Interviewer: The target is a DUF1905 domain-containing protein from Agreia bicolorata, and this is its sequence: MKPVIFDAQLYSLPSTNAWVFVSLPLDASDEIRERTSVPRPGFGSVYVTATIGSTTWTTSIFPESGGGPYVLPVKKTVRSAEGIAVGDTATVTVEIDLSRY
The starting binder is a 63-residue minibinder: MSLKERLEELKRKAKRKYENSKDEEKKKKLYNMLIIIIAIGFEEDEEEMKKEIEEAEKLLEEI

The two are predicted to dock like this:
Amino acid sequence: MKPVIFDAQLYSLPSTNAWVFVSLPLDASDEIRERTSVPRPGFGSVYVTATIGSTTWTTSIFPESGGGPYVLPVKKTVRSAEGIAVGDTATVTVEIDLSRY
Amino acid sequence: MSLKERLEELKRKAKRKYENSKDEEKKKKLYNMLIIIIAIGFEEDEEEMKKEIEEAEKLLEEI
């Protein structure tokens, strides 16, 4: 699958700023969901390699309840390295090894 | 108990609450908690992971 490249705003969940995410585009999310439809544990999460700026890390993306866009956690070490915070917009690259699915 | 073991117990507890809940708003909160708990497992900084686990444990008890 070609890398997914998109701009997204960093956000946190309402009760806390401890966990920060970006949402993938819905069209990319639909393609990912279709191509990773093998039943598995972990609520349909998909392993990814993510890049923001010069920082690349491995993590998972997660489907939202009800089948909306996938969400990507942006861990603190990445945010610190790139100097980004909640409310900022970042250009994100997500790569998936579909051979795992 | 290790951080990894605390995280696994937290995941099991959140999953049980999710599966047993009939309230749509509560289930949505619990689903978000499950996402957070799984994401904590990717944290490489042990001090940050511990802080995240403690916060998640507190929030889950409130749900």
Where on the target does it sit?

Designer: Its second and third helices cover a patch of strands and loops rich in aromatics. Binder Tyr31 and Leu34 lie against target Phe43, binder Ile35 and Ile38 against Phe62, and binder Ile36, Ile40 and several third-helix residues against Trp19. Binder Phe42 meets Tyr47, Thr59 and Ser60. At the edge, binder Glu44 and Glu48 form salt bridges with target Lys75 and Lys76. Every structure here is modelled, and every effect on binding comes from a computed interface score, not from an experiment.

Interviewer: The first trial makes four swaps: tyrosine 31 to proline, glutamate 43 to arginine, glutamate 44 to lysine and alanine 56 to glycine. What happens?

Designer: Predicted affinity falls sharply, so the parent sequence stays. Tyr31 had covered target Phe43, Pro63 and Glu64 and hydrogen-bonded to the backbone of Pro63, while Glu44 held Lys75. The model can't place the variant confidently, so its new contacts are unknown. One likely problem is proline, which tends to disrupt a helix, but the four swaps can't be separated.

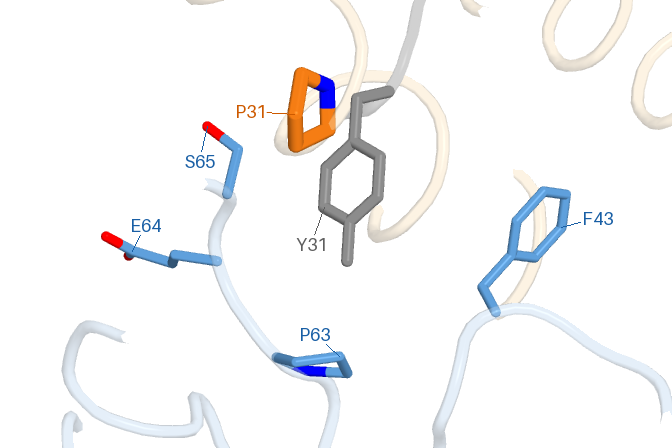
Tyrosine 31 to proline, with the old side chain gray, the new one orange and target residues Phe43, Pro63, Glu64 and Ser65 blue. In every panel, a dashed line is a polar contact in that particular model; the text follows the consensus of the predictions, so the two can differ.

Interviewer: Next come glutamate 44 to lysine, glutamate 48 to glutamine and glutamate 52 to leucine.

Designer: This variant is predicted to bind far worse, and the parent sequence is unchanged. Glu44 and Glu48 had paired with target Lys75 and Lys76, and Glu52 had rested on Trp19. Again there is no reliable placement to read. I would infer that a lysine facing Lys75 repels it where glutamate attracted it, though the trial doesn't isolate that swap.

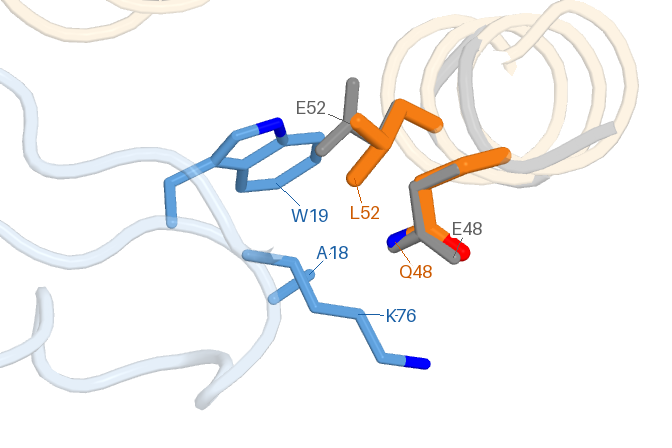
Glutamate 52 to leucine and glutamate 48 to glutamine, laid onto the earlier design's pose near target residues Ala18, Trp19 and Lys76.

Interviewer: The third trial has tyrosine 31 to serine, isoleucine 35 to alanine, glutamate 43 to proline and leucine 59 to phenylalanine.

Designer: It underperforms the parent sequence in silico, which therefore carries on. Before the swaps, Ile35 touched target Phe21 and Phe62, and Leu59 touched Trp19. The variant's own contacts can't be trusted. Serine and alanine are much smaller than what they replace, so they probably cover less of the target's greasy surface.

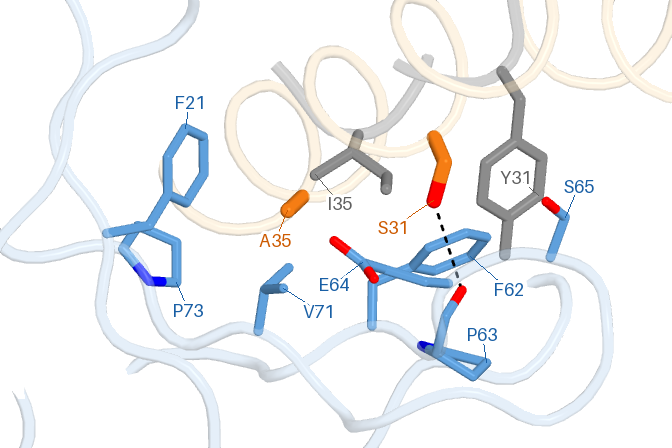
Tyrosine 31 to serine and isoleucine 35 to alanine, near target residues Phe21, Phe62, Pro63, Glu64, Ser65, Val71 and Pro73.

Interviewer: Now isoleucine 35 to phenylalanine, with isoleucine 36 to glutamine.

Designer: The pair is predicted to impair binding, and the parent sequence remains. Ile36 had sat against target Leu13 and Trp19. Glutamine is polar and presumably suits those hydrophobic neighbors less well. With no dependable pose, the part played by Phe35 stays open.

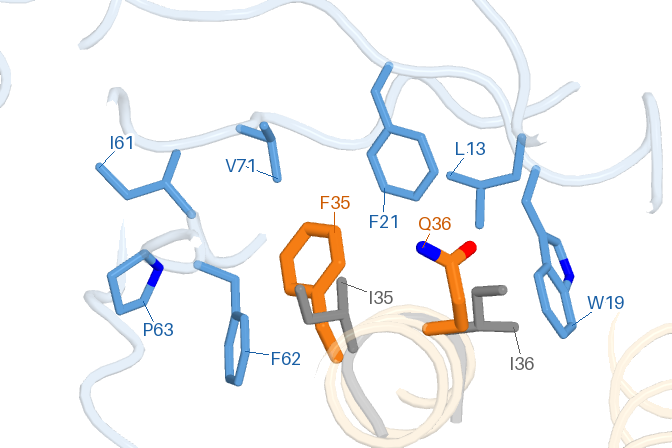
Isoleucine 35 to phenylalanine and isoleucine 36 to glutamine, near target residues Leu13, Trp19, Phe21, Ile61, Phe62, Pro63 and Val71.

Interviewer: What about lysine 15 to alanine and isoleucine 38 to valine?

Designer: Predicted affinity is essentially unchanged, so neither swap is carried forward. Val38 still touches target Phe62, as Ile38 did, and residue 15 has no lasting contact in either version. The likely reason is that valine, slightly smaller, is still hydrophobic enough for Phe62.

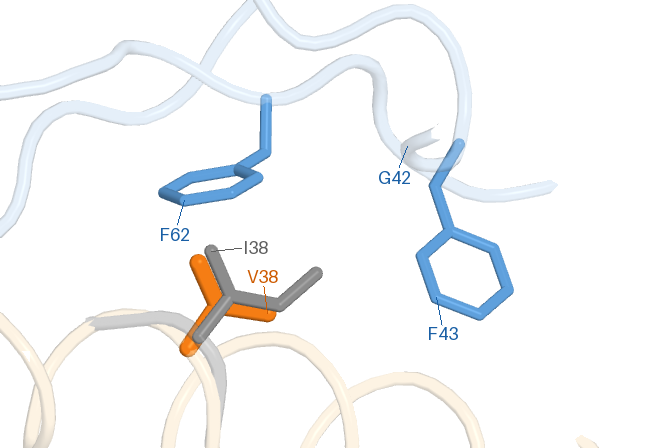
Isoleucine 38 to valine, near target residues Gly42, Phe43 and Phe62.

Interviewer: The next trial combines lysine 29 to alanine, asparagine 32 to tyrosine and methionine 33 to glutamine.

Designer: It outperforms the parent sequence in silico and replaces it. Asn32 had only grazed target Leu13. Tyr32 hydrogen-bonds to Tyr11 and Glu64 and lies against Leu13, Thr16 and Phe21. Gln33 adds a hydrogen bond to the backbone of Ser15, while Ala29 just brushes Ser15. There are losses too, including the salt bridge between Glu44 and target Lys75. Tyrosine's mix of aromatic ring and polar hydroxyl probably suits this mixed pocket, although the gain belongs to the trio.

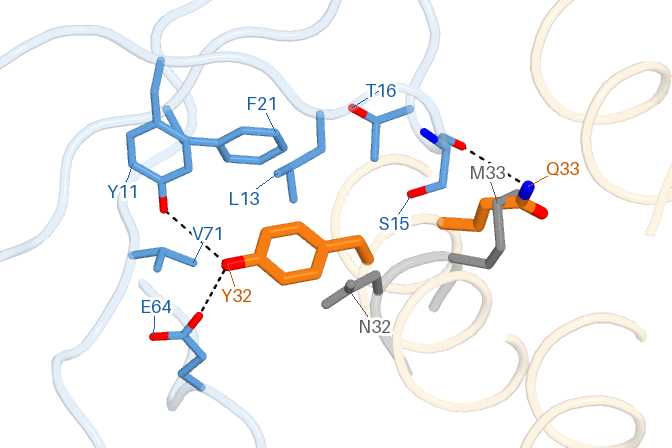
Asparagine 32 to tyrosine and methionine 33 to glutamine, near target residues Tyr11, Leu13, Ser15, Thr16, Phe21, Glu64 and Val71.

Interviewer: From that new parent sequence, glutamate 8 goes to arginine and isoleucine 36 to valine.

Designer: The two are predicted to improve binding, and both are kept. Val36 holds the same target neighbors as Ile36 did: Thr16, Trp19 and Phe21. Arg8 touches nothing on the target. Elsewhere, Tyr32 trades Thr16 for Val71, and Glu55 gains a hydrogen bond to Asn17. Those small shifts don't fully explain the gain.

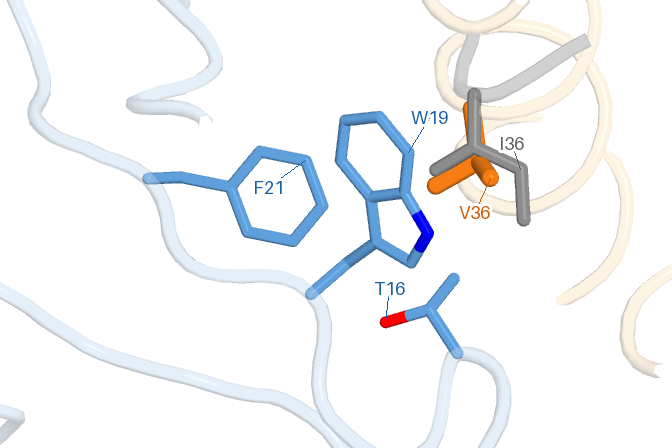
Isoleucine 36 to valine, near target residues Thr16, Trp19 and Phe21.

Interviewer: Then tyrosine 31 to glutamate, and valine 36 back to isoleucine.

Designer: In silico this underperforms, so Tyr31 and Val36 stay. Glu31 gives up target Phe43, Pro63 and Glu64, along with the hydrogen bond to Pro63's backbone, and gets one hydrogen bond to Ser65 in return. Ile36 keeps all of Val36's contacts. A charged side chain is probably a poor substitute for an aromatic one beside Phe43.

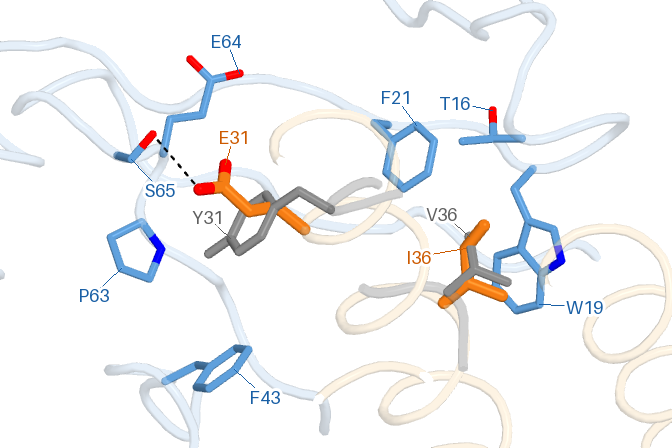
Tyrosine 31 to glutamate and valine 36 to isoleucine, near target residues Thr16, Trp19, Phe21, Phe43, Pro63, Glu64 and Ser65.

Interviewer: Three acidic or amide swaps follow: aspartate 45 to asparagine, glutamate 52 to aspartate and leucine 59 to aspartate.

Designer: Predicted affinity falls, and the parent sequence holds. Asp52 still reaches target Trp19, and residue 45 contacts nothing before or after. Leu59 had leaned on Thr16, whereas Asp59 only skims Ser15. Further off, Gln33 loses its hydrogen bond to Ser15's backbone, and Val36 loses Phe21. The contacts don't show which swap is responsible.

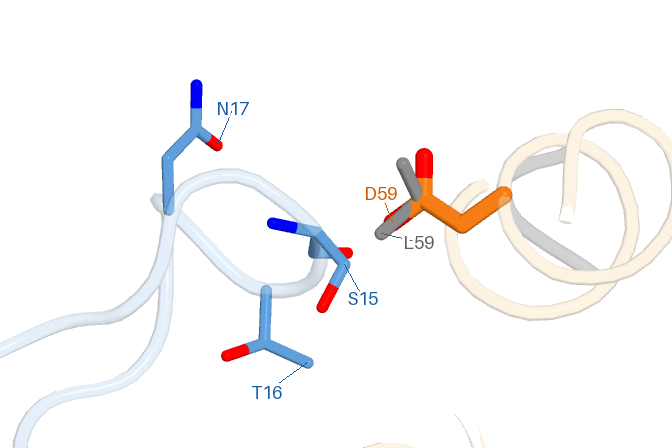
Leucine 59 to aspartate, near target residues Ser15, Thr16 and Asn17.

Interviewer: How do tyrosine 32 to histidine and glutamate 52 to isoleucine fare together?

Designer: They are predicted to bind far worse, and the binder settles in a different pose. Neither is retained. Tyr32 had hydrogen bonds to target Tyr11 and Glu64 and packing on Tyr11, Leu13, Phe21 and Val71. His32 is left with a hydrogen bond to the backbone of Pro63. Ile52 still meets Trp19. Histidine is smaller and more polar, so it may not fill tyrosine's place, but the altered pose blurs any one-to-one comparison.

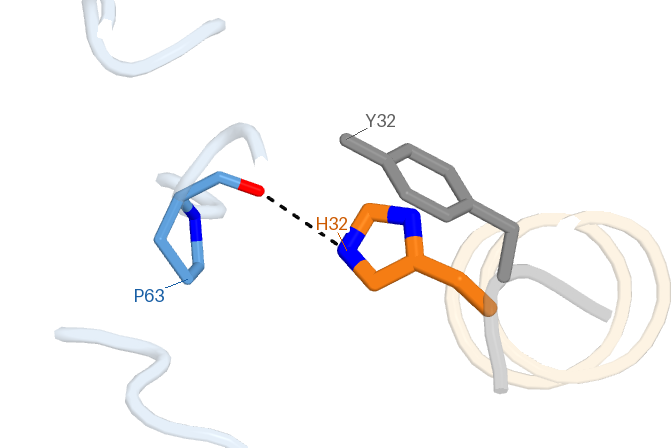
Tyrosine 32 to histidine, with the old binder laid onto the new pose near target residue Pro63.

Interviewer: Next, glutamine 33 to leucine and phenylalanine 42 to tyrosine.

Designer: The result is predicted to bind worse, leaving the parent sequence in place. Tyr42 keeps Phe42's contacts with target Tyr47, Thr59 and Ser60 and even adds a hydrogen bond to Ser60. Leu33 merely grazes Thr16, and the hydrogen bond to Ser15's backbone is gone, since leucine's side chain can't form one. That may be part of the cost. Glu55 also loses its hydrogen bond to Asn17.

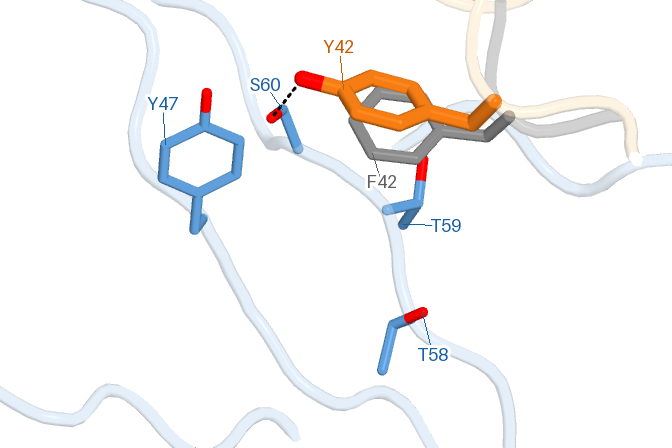
Phenylalanine 42 to tyrosine, near target residues Tyr47, Thr58, Thr59 and Ser60.

Interviewer: Another set of four: serine 2 to threonine, isoleucine 35 to methionine, lysine 51 to glutamate and glutamate 61 to asparagine.

Designer: Binding is predicted to improve, and all four swaps enter the parent sequence. Met35 keeps target Phe62 and adds Val71, perhaps because its side chain is longer. Glu51 comes lightly against Lys76. Residues 2 and 61 touch nothing. Phe42 gains Thr58, while Tyr31 gives up its packing on Pro63. No single swap can claim the gain.

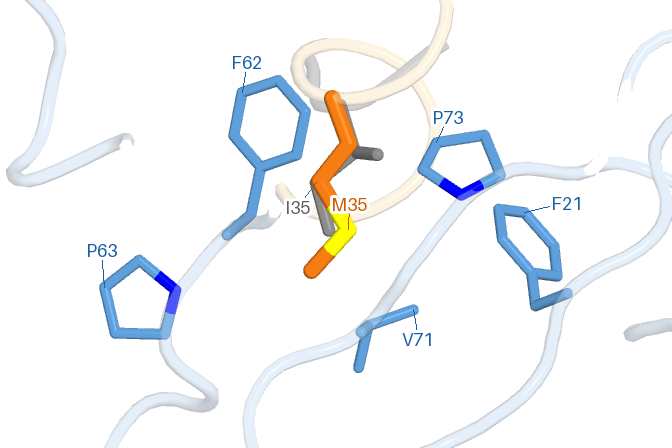
Isoleucine 35 to methionine, near target residues Phe21, Phe62, Pro63, Val71 and Pro73.

Interviewer: Now glutamine 33 to arginine, glutamate 48 to arginine and glutamate 55 to glutamine.

Designer: This one drops a long way in predicted affinity, so the parent sequence stands. Arg33 keeps the hydrogen bond to Ser15's backbone. Glu48, however, had a salt bridge with target Lys76, and Arg48 only brushes Thr77; like charges there probably repel. Gln55 makes slight contact with Asn17, as Glu55 did with Ala18. Tyr32 also loses Tyr11's hydrogen bond and its packing on Phe21 and Val71.

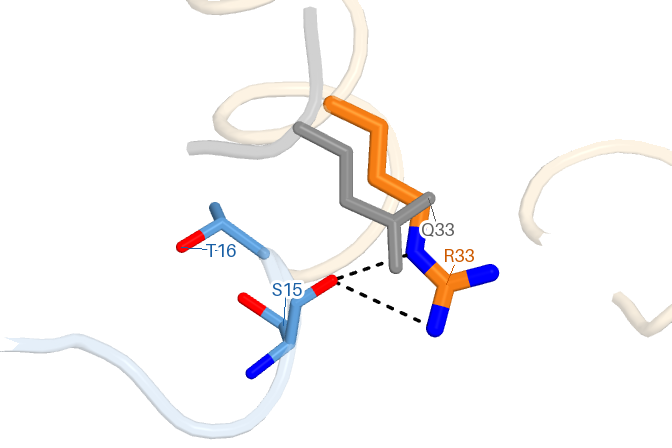
Glutamine 33 to arginine, near target residues Ser15 and Thr16.

Interviewer: Arginine 33 is tried again, this time with glutamate 52 to tyrosine, glutamate 55 to lysine and leucine 59 to asparagine.

Designer: The variant underperforms by a wide margin in silico and is dropped. In the parent sequence, Glu52 sits on target Trp19 and Leu59 on Thr16. The model gives no trustworthy placement for the new side chains, so the contacts can't explain the fall or divide the blame.

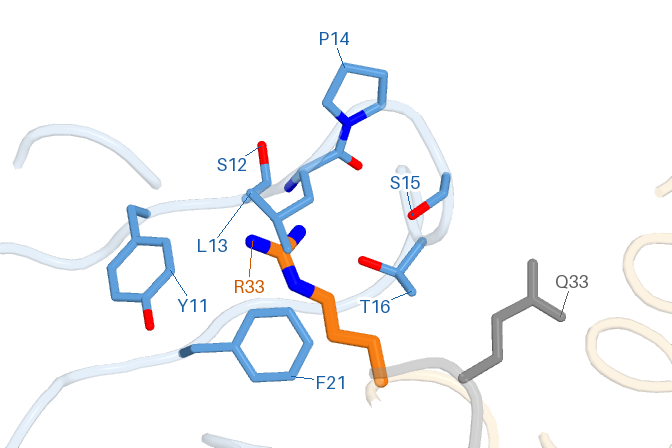
Glutamine 33 to arginine, laid onto the earlier design's pose near target residues Tyr11, Ser12, Leu13, Pro14, Ser15, Thr16 and Phe21.

Interviewer: Leucine 59 to aspartate also returns, now beside lysine 15 to methionine.

Designer: The pair is predicted to bind better and becomes the parent sequence. Lys15 had come to rest on target Phe43, and Met15 stays there; a hydrophobic side chain plausibly suits that ring better. Asp59 swaps its predecessor's packing on Thr16 for a hydrogen bond to Asn17's backbone. Ile63 gains Ser15, though Gln33 loses its hydrogen bond to Ser15's backbone. Asp59 also appeared in a losing trial, so its value seems to depend on its company.

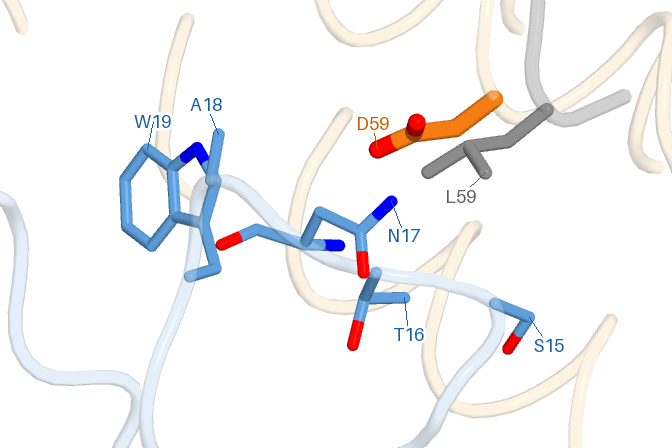
Leucine 59 to aspartate, near target residues Ser15, Thr16, Asn17, Ala18 and Trp19.

Interviewer: What do tyrosine 32 to aspartate, methionine 35 to isoleucine and aspartate 59 to glutamate do?

Designer: Together they are predicted to impair binding severely, and none is adopted. Asp32 keeps target Leu13 and gains a hydrogen bond to Ser15, but loses Tyr11, Glu64, Phe21 and Val71. Ile35 touches Phe21 and Phe62, and Glu59 retains the hydrogen bond to Asn17's backbone. The likeliest cost is replacing a broad aromatic with a small, negatively charged side chain, though the trial doesn't prove it.

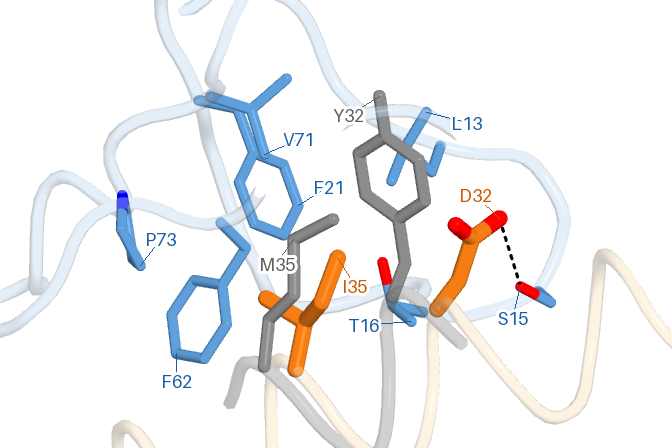
Tyrosine 32 to aspartate and methionine 35 to isoleucine, near target residues Leu13, Ser15, Thr16, Phe21, Phe62, Val71 and Pro73.

Interviewer: And methionine 35 to isoleucine with isoleucine 38 to tyrosine, glutamate 46 to proline and lysine 50 to arginine?

Designer: Predicted affinity falls heavily, and the parent sequence is kept. Ile35 still meets target Phe62 and Val71 and adds Pro73; Tyr38 touches both Phe43 and Phe62. Residues 46 and 50 make no steady contact. Asp59 does lose its hydrogen bond to Asn17's backbone, but the contacts hardly account for so large a drop. Proline 46 may disturb the third helix, which is only an inference.

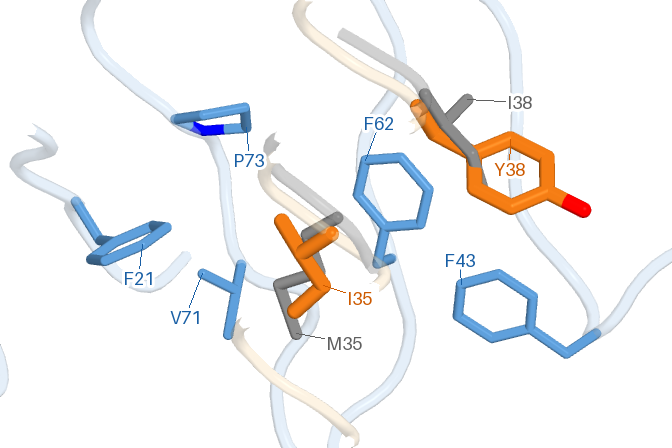
Methionine 35 to isoleucine and isoleucine 38 to tyrosine, near target residues Phe21, Phe43, Phe62, Val71 and Pro73.

Interviewer: Which sequence is the overall best?

Designer: It is the one carrying Met15 and Asp59, predicted to bind far better than the starting design: MTLKERLRELKRKAMRKYENSKDEEKKKALYYQLMVIIAIGFEEDEEEMKEEIEEAEKDLNEI

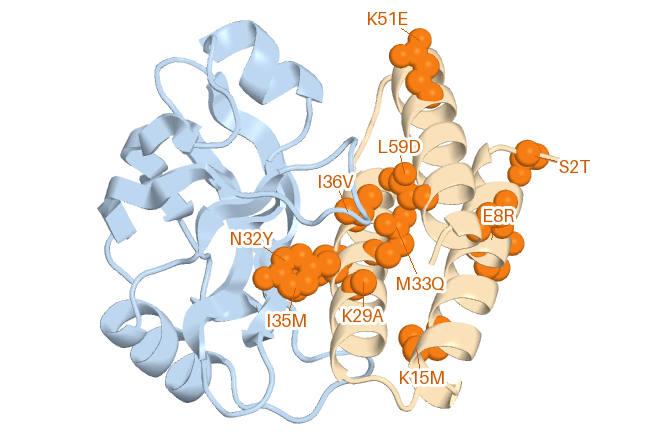
The whole final complex, with the target pale blue, the binder pale orange and the side chains that differ from the start shown as orange spheres.

Interviewer: So what does this target want from a binder?

Designer: The predictions favor a second helix that is mostly hydrophobic, with two well-placed tyrosines. Tyr31 covers target Phe43 and hydrogen-bonds to Pro63's backbone; proline, serine and glutamate there all appear in losing sets. Tyr32 serves the pocket of Tyr11, Leu13, Phe21, Glu64 and Val71, and both histidine and aspartate come with large predicted losses.

Positions 35, 36 and 38 call for hydrophobic side chains against Phe62, Val71, Trp19 and Phe21. Methionine 35 and valine 36 arrive in winning sets, and position 38 appears to tolerate valine. Phe42 suits the Tyr47 and Thr59 area, and Met15 suits Phe43.

Near Lys75 and Lys76, the predictions favor keeping glutamates at 43, 44 and 48 and avoiding positive charge. Glu52 beside Trp19 is also best left alone, as every set that changes it loses. Position 33 is less certain: glutamine enters with a gain, but its hydrogen bond is not essential. Position 59 depends on context. Since nearly every trial mixes swaps, these are leanings to test one at a time, not rules.